The target is ribonuclease P protein component 2 from Methanococcus maripaludis.

Target sequence: MLKTLPPTLREKKRYVALEIIYEMELSQKDVISVVRNALLNYSGVLGCSRTNPWLIDYGHPYGILRISREEVDTLRSSLSLMGEHKKKPINIRIIGISNSVKHIREKFLHVPHEPYYKVIQKLKRKGPKK

Starting antibody Fv, with the heavy chain (HC) and light chain (LC) each numbered sequentially: VH: QVQLQESGPGLVKPSETLSLTCTVSGFSVTDDDLHWVRQAPGKGLEWLGVILDGGITFYNTPFTSRLTISVDTSKNQFSLKLSSVTAADTAVYYCARHDDDGDFHWGQGTLVTVSS VL: EIVLTQSPDFQSVTPKEKVTITCRASQSVKVFLHWYQQKPDQSPKLLIKHASILVSGIPSRFSGSGSGTDFTLTINSLEAEDAATYYCQQDYVNYFTFGQGTKLEIK

A model of the two together, with the target as the first chain:
């Protein structure tokens, strides 16, 4: 008789690489608040609760969000329908999705050893727009 | 059936490290978000922090320098270490599980007294 | 820092009466506010999640309302087993705080 593998051997979470596009740098607390509000507006209280988002790494303009694996499409729809924050345009793009934080850092963010904001600052000039 | 049980010394000397373990059954420590909450005698509840899968932790601001939450997947346990304790750290300590439905499930609590 | 302030701290109540407990947040938590019951020498028990959603198995005499900064827990017809301390709790920004608690006693 074959036995089913225990549920504890199955991955239950997803990690989502985000790019925050807004006119100014948001704090980590602001980013998670915007995400939760988007989920609330799209999926209601229960949908936001089921998604259970946690911003586990953040270096403007990039972040890593952990969610329940069943709610990836909920997150995608919620972020797609969000258009403004504090009456100014905002877009939060999903760059990649994985069950592994290491995979997110390596494949989608390309920064396995450094905080993400430091890598982006190396690639961008800090001077006036040109 | 889901169960959480705190264990550890009931008495800790000032300046030492308070160390507690929560043993869980009916679910895996890798499946849900795992919290520590405390309650000083006659006082309200105080959230200490949480550990997520992969060892990712969030700590309440007053505890960021003294608190460590960790998991041992082989024993299906998670633990709390609070360094440099004082009498103000005397409390009942609860472990708790945040499940997929958004509900919290609590352990029985264990009293830790900080005294010479 | 989001501070939750409950009112009253203590209330002595006759059975069958309606009881109202309030929770005020120092800044908006939208609907991310939850209510717990704690009886003496017991662990806390979740009653209401997301301001107004009754948890399965909790008696219908309990209800919650509010959004933003002002929230209310109501017990419509108090029963003897409702003698306990009640806490509000927020998790709006992945960072939990509790109110100071409201103790209900039966006259």

All structures and binding effects described here are computed, and none has been tested experimentally.

## Candidate 1

With HC aspartate 53 to lysine, HC aspartate 101 to tyrosine and LC tyrosine 92 to tryptophan, computed binding stays about level with the starting design, which remains the baseline. HC Lys53 pairs with target Glu11 but gives up the aspartate's salt bridge to target Arg66 and hydrogen bond to Tyr15. LC Trp92 lies more broadly over target Ser33, Arg36 and Asn37, while HC 101 stays peripheral. The gains and losses may cancel.

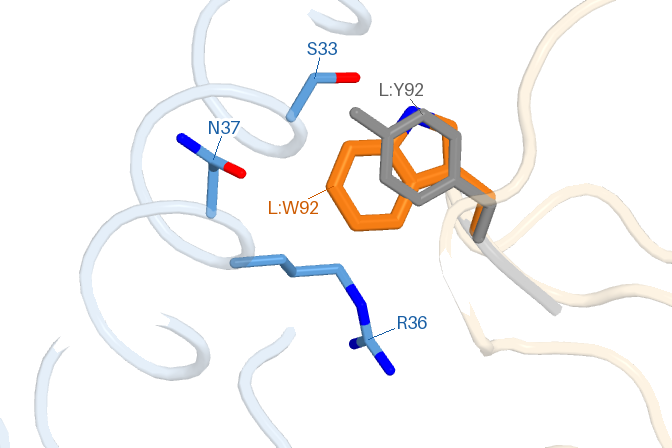
LC tyrosine 92 to tryptophan, with the old side chain gray, the new one orange, and target Ser33, Arg36 and Asn37 blue. In every panel, a dashed line is a polar contact in that particular model; the description keeps to bonds found in a majority of the models.

## Candidate 2

Combining HC phenylalanine 58 to leucine, HC glycine 102 to asparagine and LC phenylalanine 96 to tyrosine leaves computed binding essentially unchanged. The binder shifts, and the smaller HC Leu58 loses the ring's contacts with target Trp54 and Ile56. In possible compensation, HC Asn102 meets target Asn52 and LC Tyr96 reaches target Trp54.

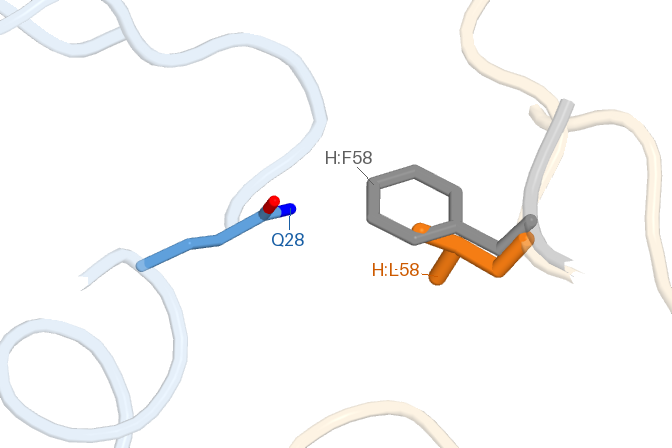
HC phenylalanine 58 to leucine near target Gln28, with the old binder laid onto the new pose.

## Candidate 3

HC phenylalanine 58 to leucine, histidine 98 to glutamate and glycine 102 to asparagine together make little difference to computed binding. HC Leu58 keeps target Trp54 but loses target Ile56, and HC 98 remains marginal. The amide of HC Asn102 hydrogen-bonds to target Ser49 and Asn52, while HC Asp33 loses its bonds to target Asn52 and Trp54.

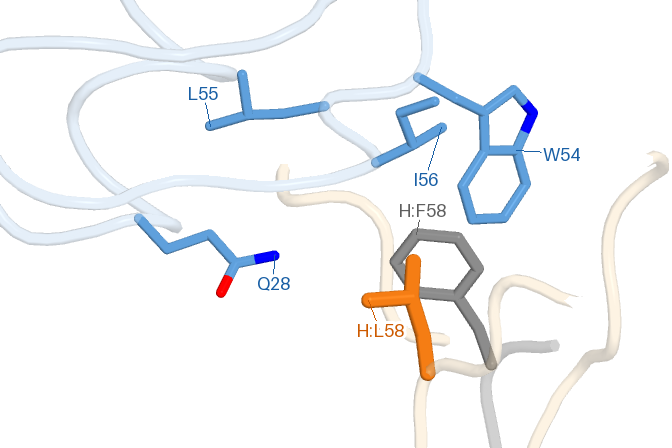
HC phenylalanine 58 to leucine beside target Gln28, Trp54, Leu55 and Ile56.

## Candidate 4

When HC phenylalanine 58 to leucine and histidine 98 to glutamate are joined by LC asparagine 94 to aspartate, computed binding goes down sharply. No reliable pose emerges, so the new contacts are unknown. Candidate 3 tolerates both HC mutations, which casts suspicion on placing a charge where LC Asn94 rests against target Trp54. That candidate also carries HC Asn102, however, so the comparison is imperfect.

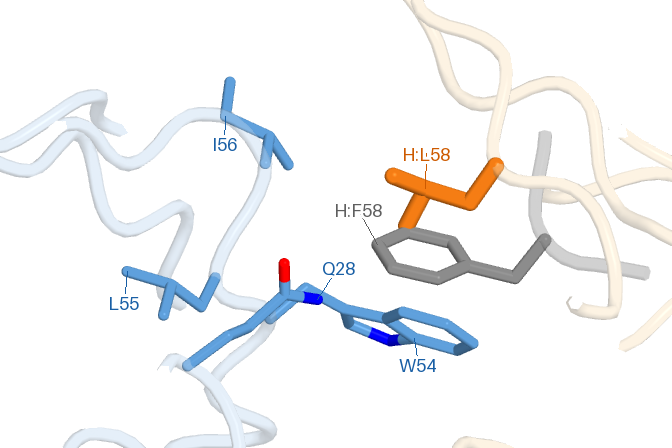
The site of HC phenylalanine 58 to leucine, with target Gln28, Trp54, Leu55 and Ile56.

## Candidate 5

This candidate carries HC isoleucine 56 to tyrosine, LC lysine 30 to serine and LC asparagine 94 to methionine. Computed binding goes down. In a shifted pose, HC Tyr56 exchanges nonpolar contact with target Ile56 for hydrogen bonds to target Asp57 and Arg105. LC Met94 still lies against target Trp54 and LC 30 stays at the margin, so no single cause stands out.

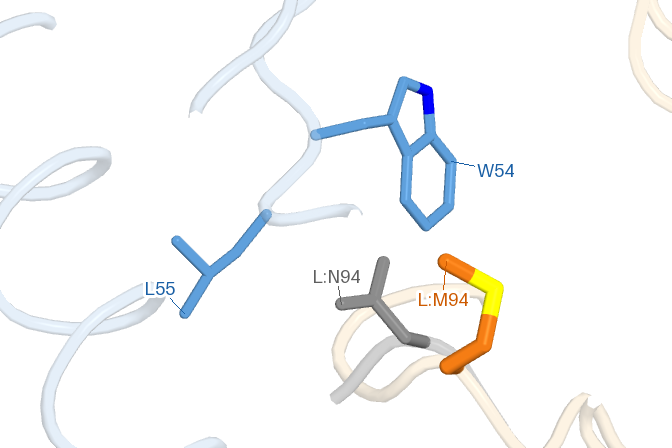
LC asparagine 94 to methionine near target Trp54 and Leu55, with the old binder laid onto the new pose.

## Candidate 6

With HC phenylalanine 58 to leucine, HC histidine 98 to aspartate and LC asparagine 94 to aspartate, computed binding probably goes down. HC Leu58 retains target Trp54 and Ile56, and HC Asp98 makes no lasting contact. LC Asp94 leaves target Trp54 and only grazes Lys29 and Arg36. Together with candidate 4, this suggests that a carboxylate suits LC 94 poorly.

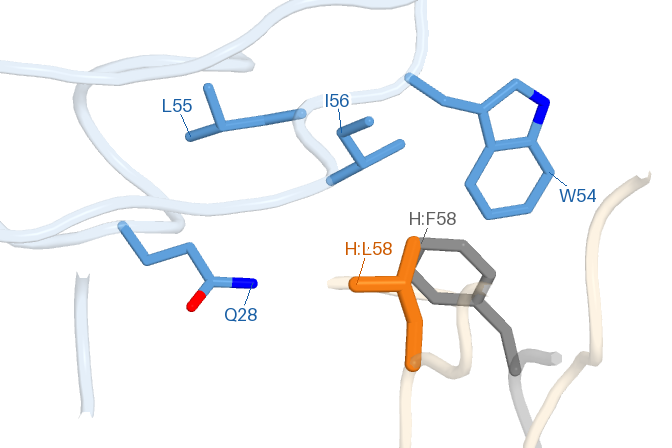
HC phenylalanine 58 to leucine, shown with target Gln28, Trp54, Leu55 and Ile56.

## Candidate 7

HC glycine 54 to aspartate alone leaves computed binding about the same. The aspartate reaches target Val101, where glycine has no consistent partner, but HC Asp33 loses its hydrogen bonds to target Asn52 and Trp54. The starting design is still the baseline.

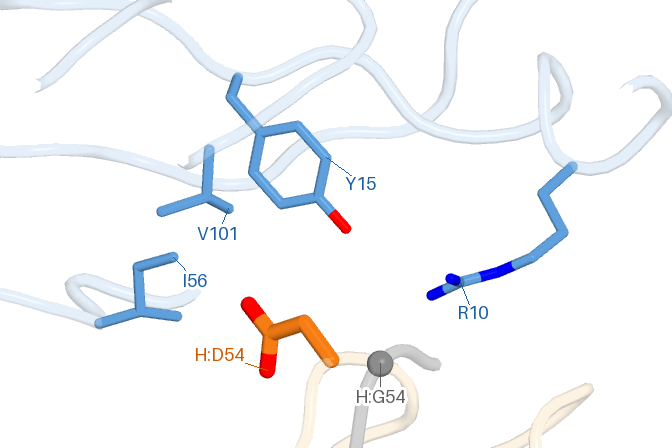
HC glycine 54 to aspartate amid target Arg10, Tyr15, Ile56 and Val101.

## Candidate 8

The single mutation LC phenylalanine 32 to tryptophan sends computed binding up by a large margin, and this candidate becomes the baseline. Both rings rest against target Arg36 and Cys48, but the larger indole plausibly covers them better. The pose also shifts: HC Asp53 gains a salt bridge to target Lys13, the HC Asp31 backbone bonds to the same lysine, and HC Leu52 meets target Ile56. Some of the benefit may therefore arise away from the mutation.

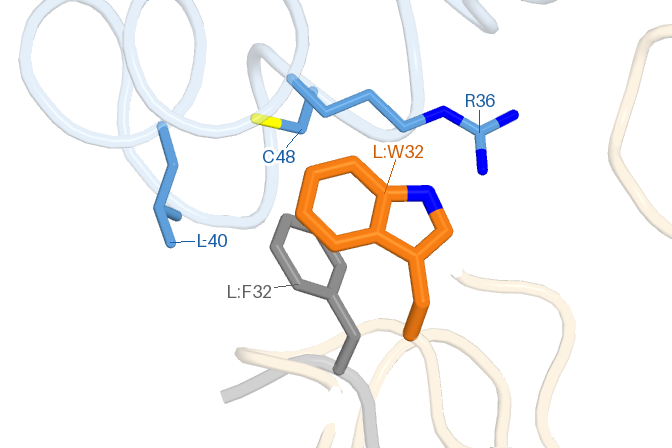
LC phenylalanine 32 to tryptophan beside target Arg36, Leu40 and Cys48.

## Candidate 9

HC aspartate 53 to tryptophan, HC glycine 54 to glutamate and LC valine 31 to tryptophan take computed binding far down. HC Trp53 spreads over target Leu9, Arg10, Lys13 and Tyr15 but forfeits the salt bridges to Lys13 and Arg66. HC Glu54 takes over target Arg66 as the pose moves, and LC Trp31 keeps the valine's partners, target Leu40 and Val45. Lost charge pairing or added bulk could be responsible.

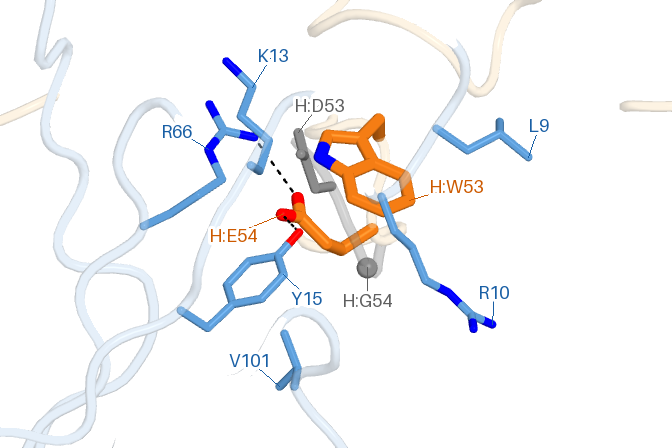
HC aspartate 53 to tryptophan and glycine 54 to glutamate near target Lys13, Tyr15 and Arg66, with the old binder laid onto the new pose.

## Candidate 10

After LC isoleucine 53 to tyrosine, tyrosine 92 to glutamine and asparagine 94 to tyrosine, computed binding goes down steeply. In the baseline, these positions respectively contact target Val45 and Leu46, Ser33 and Arg36, and Trp54 and Leu55. The mutant cannot be placed with any certainty, so the loss cannot be traced to one patch.

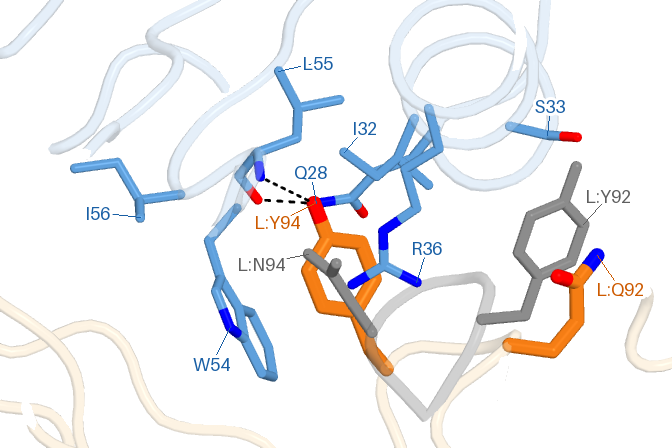
LC asparagine 94 to tyrosine and tyrosine 92 to glutamine, with target Ser33, Arg36, Trp54 and Leu55.

## Candidate 11

HC glycine 54 to aspartate is now made alongside LC Trp32, and computed binding goes down sharply. Where glycine only brushes target Arg105, aspartate forms a salt bridge with it and touches Val101. Neighboring HC Asp53 loses its packing against target Tyr15, but the contacts hardly explain so large a drop. A mutation that is neutral on one baseline, as in candidate 7, can be costly on another.

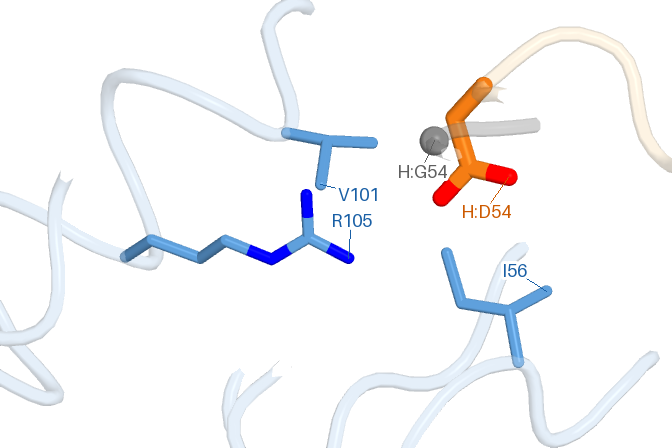
HC glycine 54 to aspartate near target Ile56, Val101 and Arg105.

## Candidate 12

With HC aspartate 32 to phenylalanine, HC glycine 54 to glutamate and LC valine 93 to glutamine, computed binding goes up slightly, and all three enter the baseline. LC Gln93 keeps target Lys29 and trades contact with Ile32 for a hydrogen bond to Ser33. HC Glu54 reaches target Val101, while HC Phe32 finds no stable partner. Their individual contributions are unresolved.

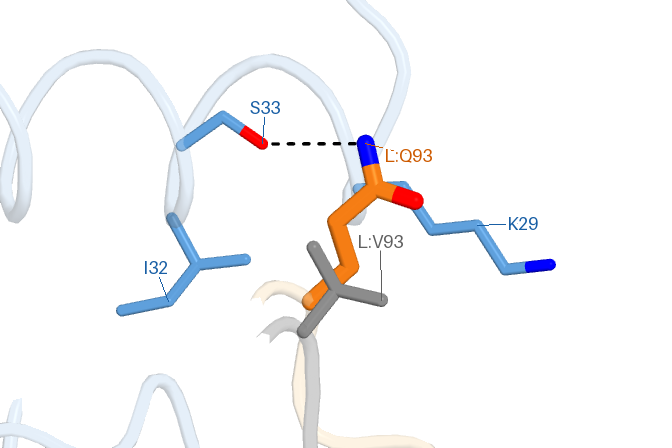
LC valine 93 to glutamine beside target Lys29, Ile32 and Ser33.

## Candidate 13

LC isoleucine 53 to tryptophan brings computed binding down. The indole touches target Val45 and Leu46 just as isoleucine does, while contacts elsewhere rearrange, including loss of the salt bridge from HC Asp100 to target Lys12. This nonpolar patch appears to favor a compact side chain.

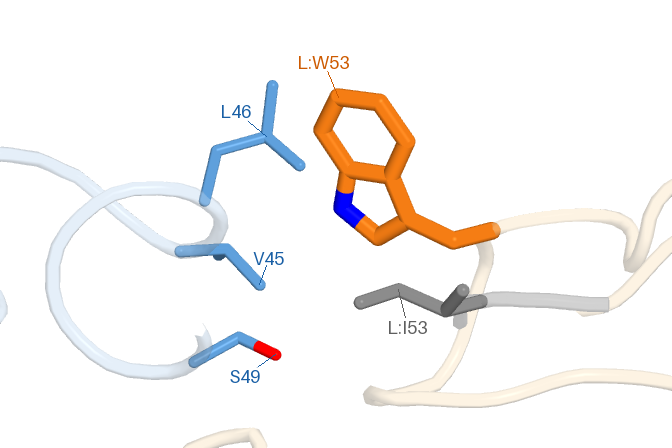
LC isoleucine 53 to tryptophan with target Val45, Leu46 and Ser49.

## Candidate 14

On changing HC glutamate 54 to aspartate, computed binding goes down. The shorter acid keeps target Val101 and adds a salt bridge to Arg105, but HC Ile56 parts from target Ile56. As in candidate 11, this salt bridge accompanies a loss, perhaps because the surrounding loop fits less well.

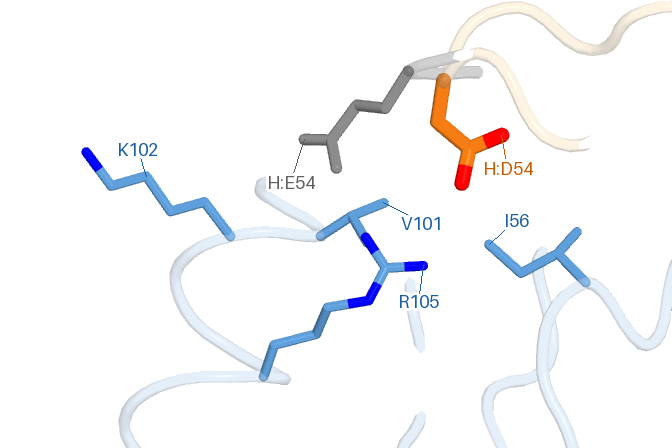
HC glutamate 54 to aspartate among target Ile56, Val101, Lys102 and Arg105.

## Candidate 15

The mutations are HC phenylalanine 32 to aspartate, a reversion, with LC asparagine 94 to glutamine and LC tyrosine 95 to valine. Computed binding goes up slightly, making this the baseline. LC Gln94 preserves the contact with target Trp54 and the hydrogen bond to the Leu55 backbone, and its longer chain also lies against target Ile32 and Leu55. That reach may explain the gain, since LC Val95 largely withdraws from target Lys29 and HC Asp32 only skims target Lys13, but no mutation is isolated.

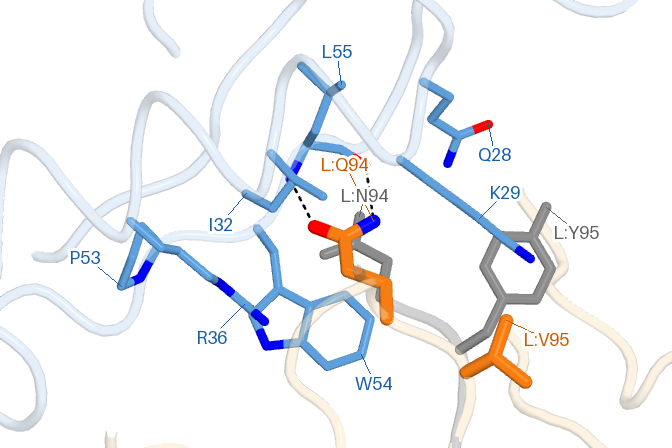
LC asparagine 94 to glutamine and tyrosine 95 to valine near target Lys29, Ile32, Trp54 and Leu55.

## Candidate 16

Reverting LC glutamine 93 to valine has no clear effect on computed binding, so glutamine stays. Valine regains target Ile32 and loses the hydrogen bond to Ser33, while contact with Lys29 persists. The polar and nonpolar options seem roughly equivalent here.

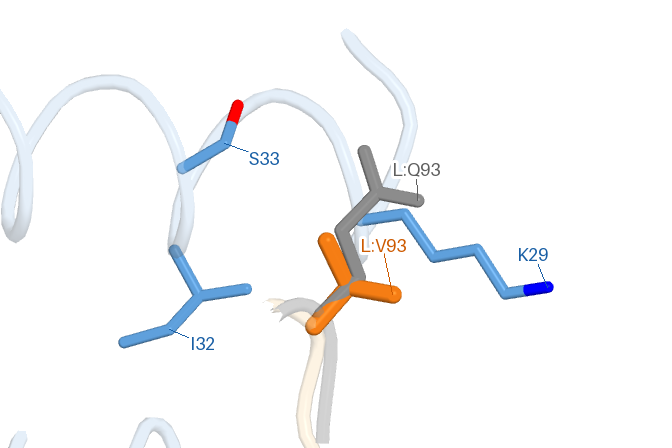
LC glutamine 93 to valine beside target Lys29, Ile32 and Ser33.

## Candidate 17

With HC aspartate 31 to glutamine, HC isoleucine 56 to tyrosine and LC aspartate 91 to phenylalanine, computed binding holds steady and the baseline stands. HC Gln31 adds a hydrogen bond to the target Thr8 backbone, HC Tyr56 adds one to target Gln28, and LC Phe91 meets target Trp54. The backbone bonds from HC 31 to target Lys13 and LC 91 to target Arg36 survive, which may explain the tolerance.

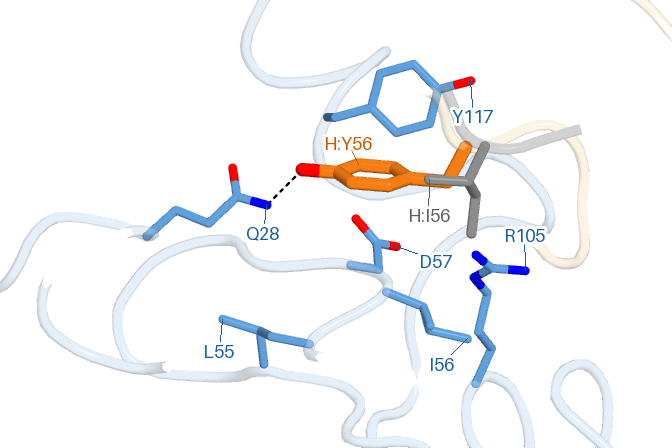
HC isoleucine 56 to tyrosine with target Gln28, Ile56, Asp57 and Tyr117.

## Candidate 18

HC glycine 26 to tyrosine, HC serine 28 to leucine and the framework mutation LC lysine 49 to glutamine move computed binding down. The previously unengaged HC positions approach the target's N-terminus, with HC Leu28 against target Leu2 and Arg10, while LC 49 stays marginal. HC Leu52 and Asp53 lose their packing on target Trp54 and Tyr15 respectively, suggesting that peripheral contacts come at the expense of central ones.

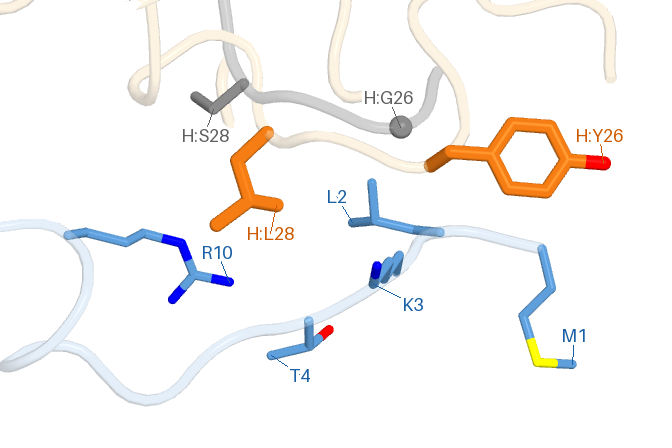
HC serine 28 to leucine and glycine 26 to tyrosine near target Met1, Leu2, Lys3, Thr4 and Arg10.

## Final design and target preferences

Candidate 15 is the best overall, with computed binding far above that of the starting design. It differs from the start by HC Glu54 and LC Trp32, Gln93, Gln94 and Val95.

Final sequence: VH: QVQLQESGPGLVKPSETLSLTCTVSGFSVTDDDLHWVRQAPGKGLEWLGVILDEGITFYNTPFTSRLTISVDTSKNQFSLKLSSVTAADTAVYYCARHDDDGDFHWGQGTLVTVSS VL: EIVLTQSPDFQSVTPKEKVTITCRASQSVKVWLHWYQQKPDQSPKLLIKHASILVSGIPSRFSGSGSGTDFTLTINSLEAEDAATYYCQQDYQQVFTFGQGTKLEIK

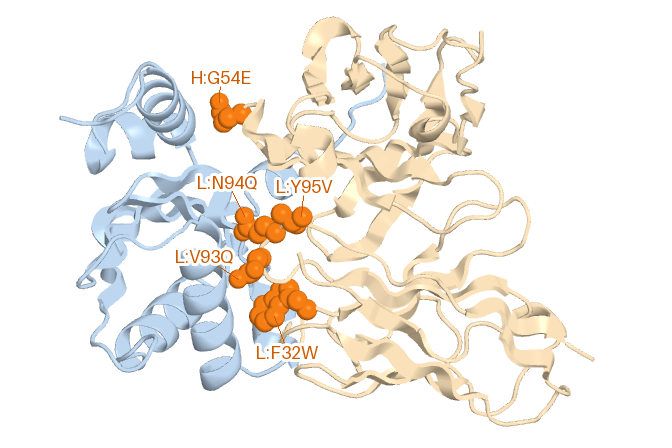
The final complex, with the target pale blue, the binder pale orange and side chains that differ from the start as orange spheres.

The predictions most clearly favor tryptophan at LC 32, against target Arg36 and Cys48. Nearby, they retain aromatic LC Tyr92 on target Ser33 and Arg36, and compact nonpolar LC Val31 and Ile53 over target Leu40, Val45 and Leu46. A neutral amide appears to suit LC 94, where it can both lie against target Trp54 and bond to the Leu55 backbone. HC Leu52, HC Phe58 and LC Phe96 complete the cover of that tryptophan. HC Asp53 supplies an acid for target Lys13, Tyr15 and Arg66. At HC 54 glutamate is favored over aspartate, whereas LC 93 accepts glutamine or valine.

The predictions disfavor tryptophan at LC 53 and, once LC Trp32 is present, aspartate at HC 54. On the weaker evidence of combined mutations, they also discourage aspartate at LC 94, a bulky aromatic in place of HC Asp53, and larger side chains at HC 26 and 28.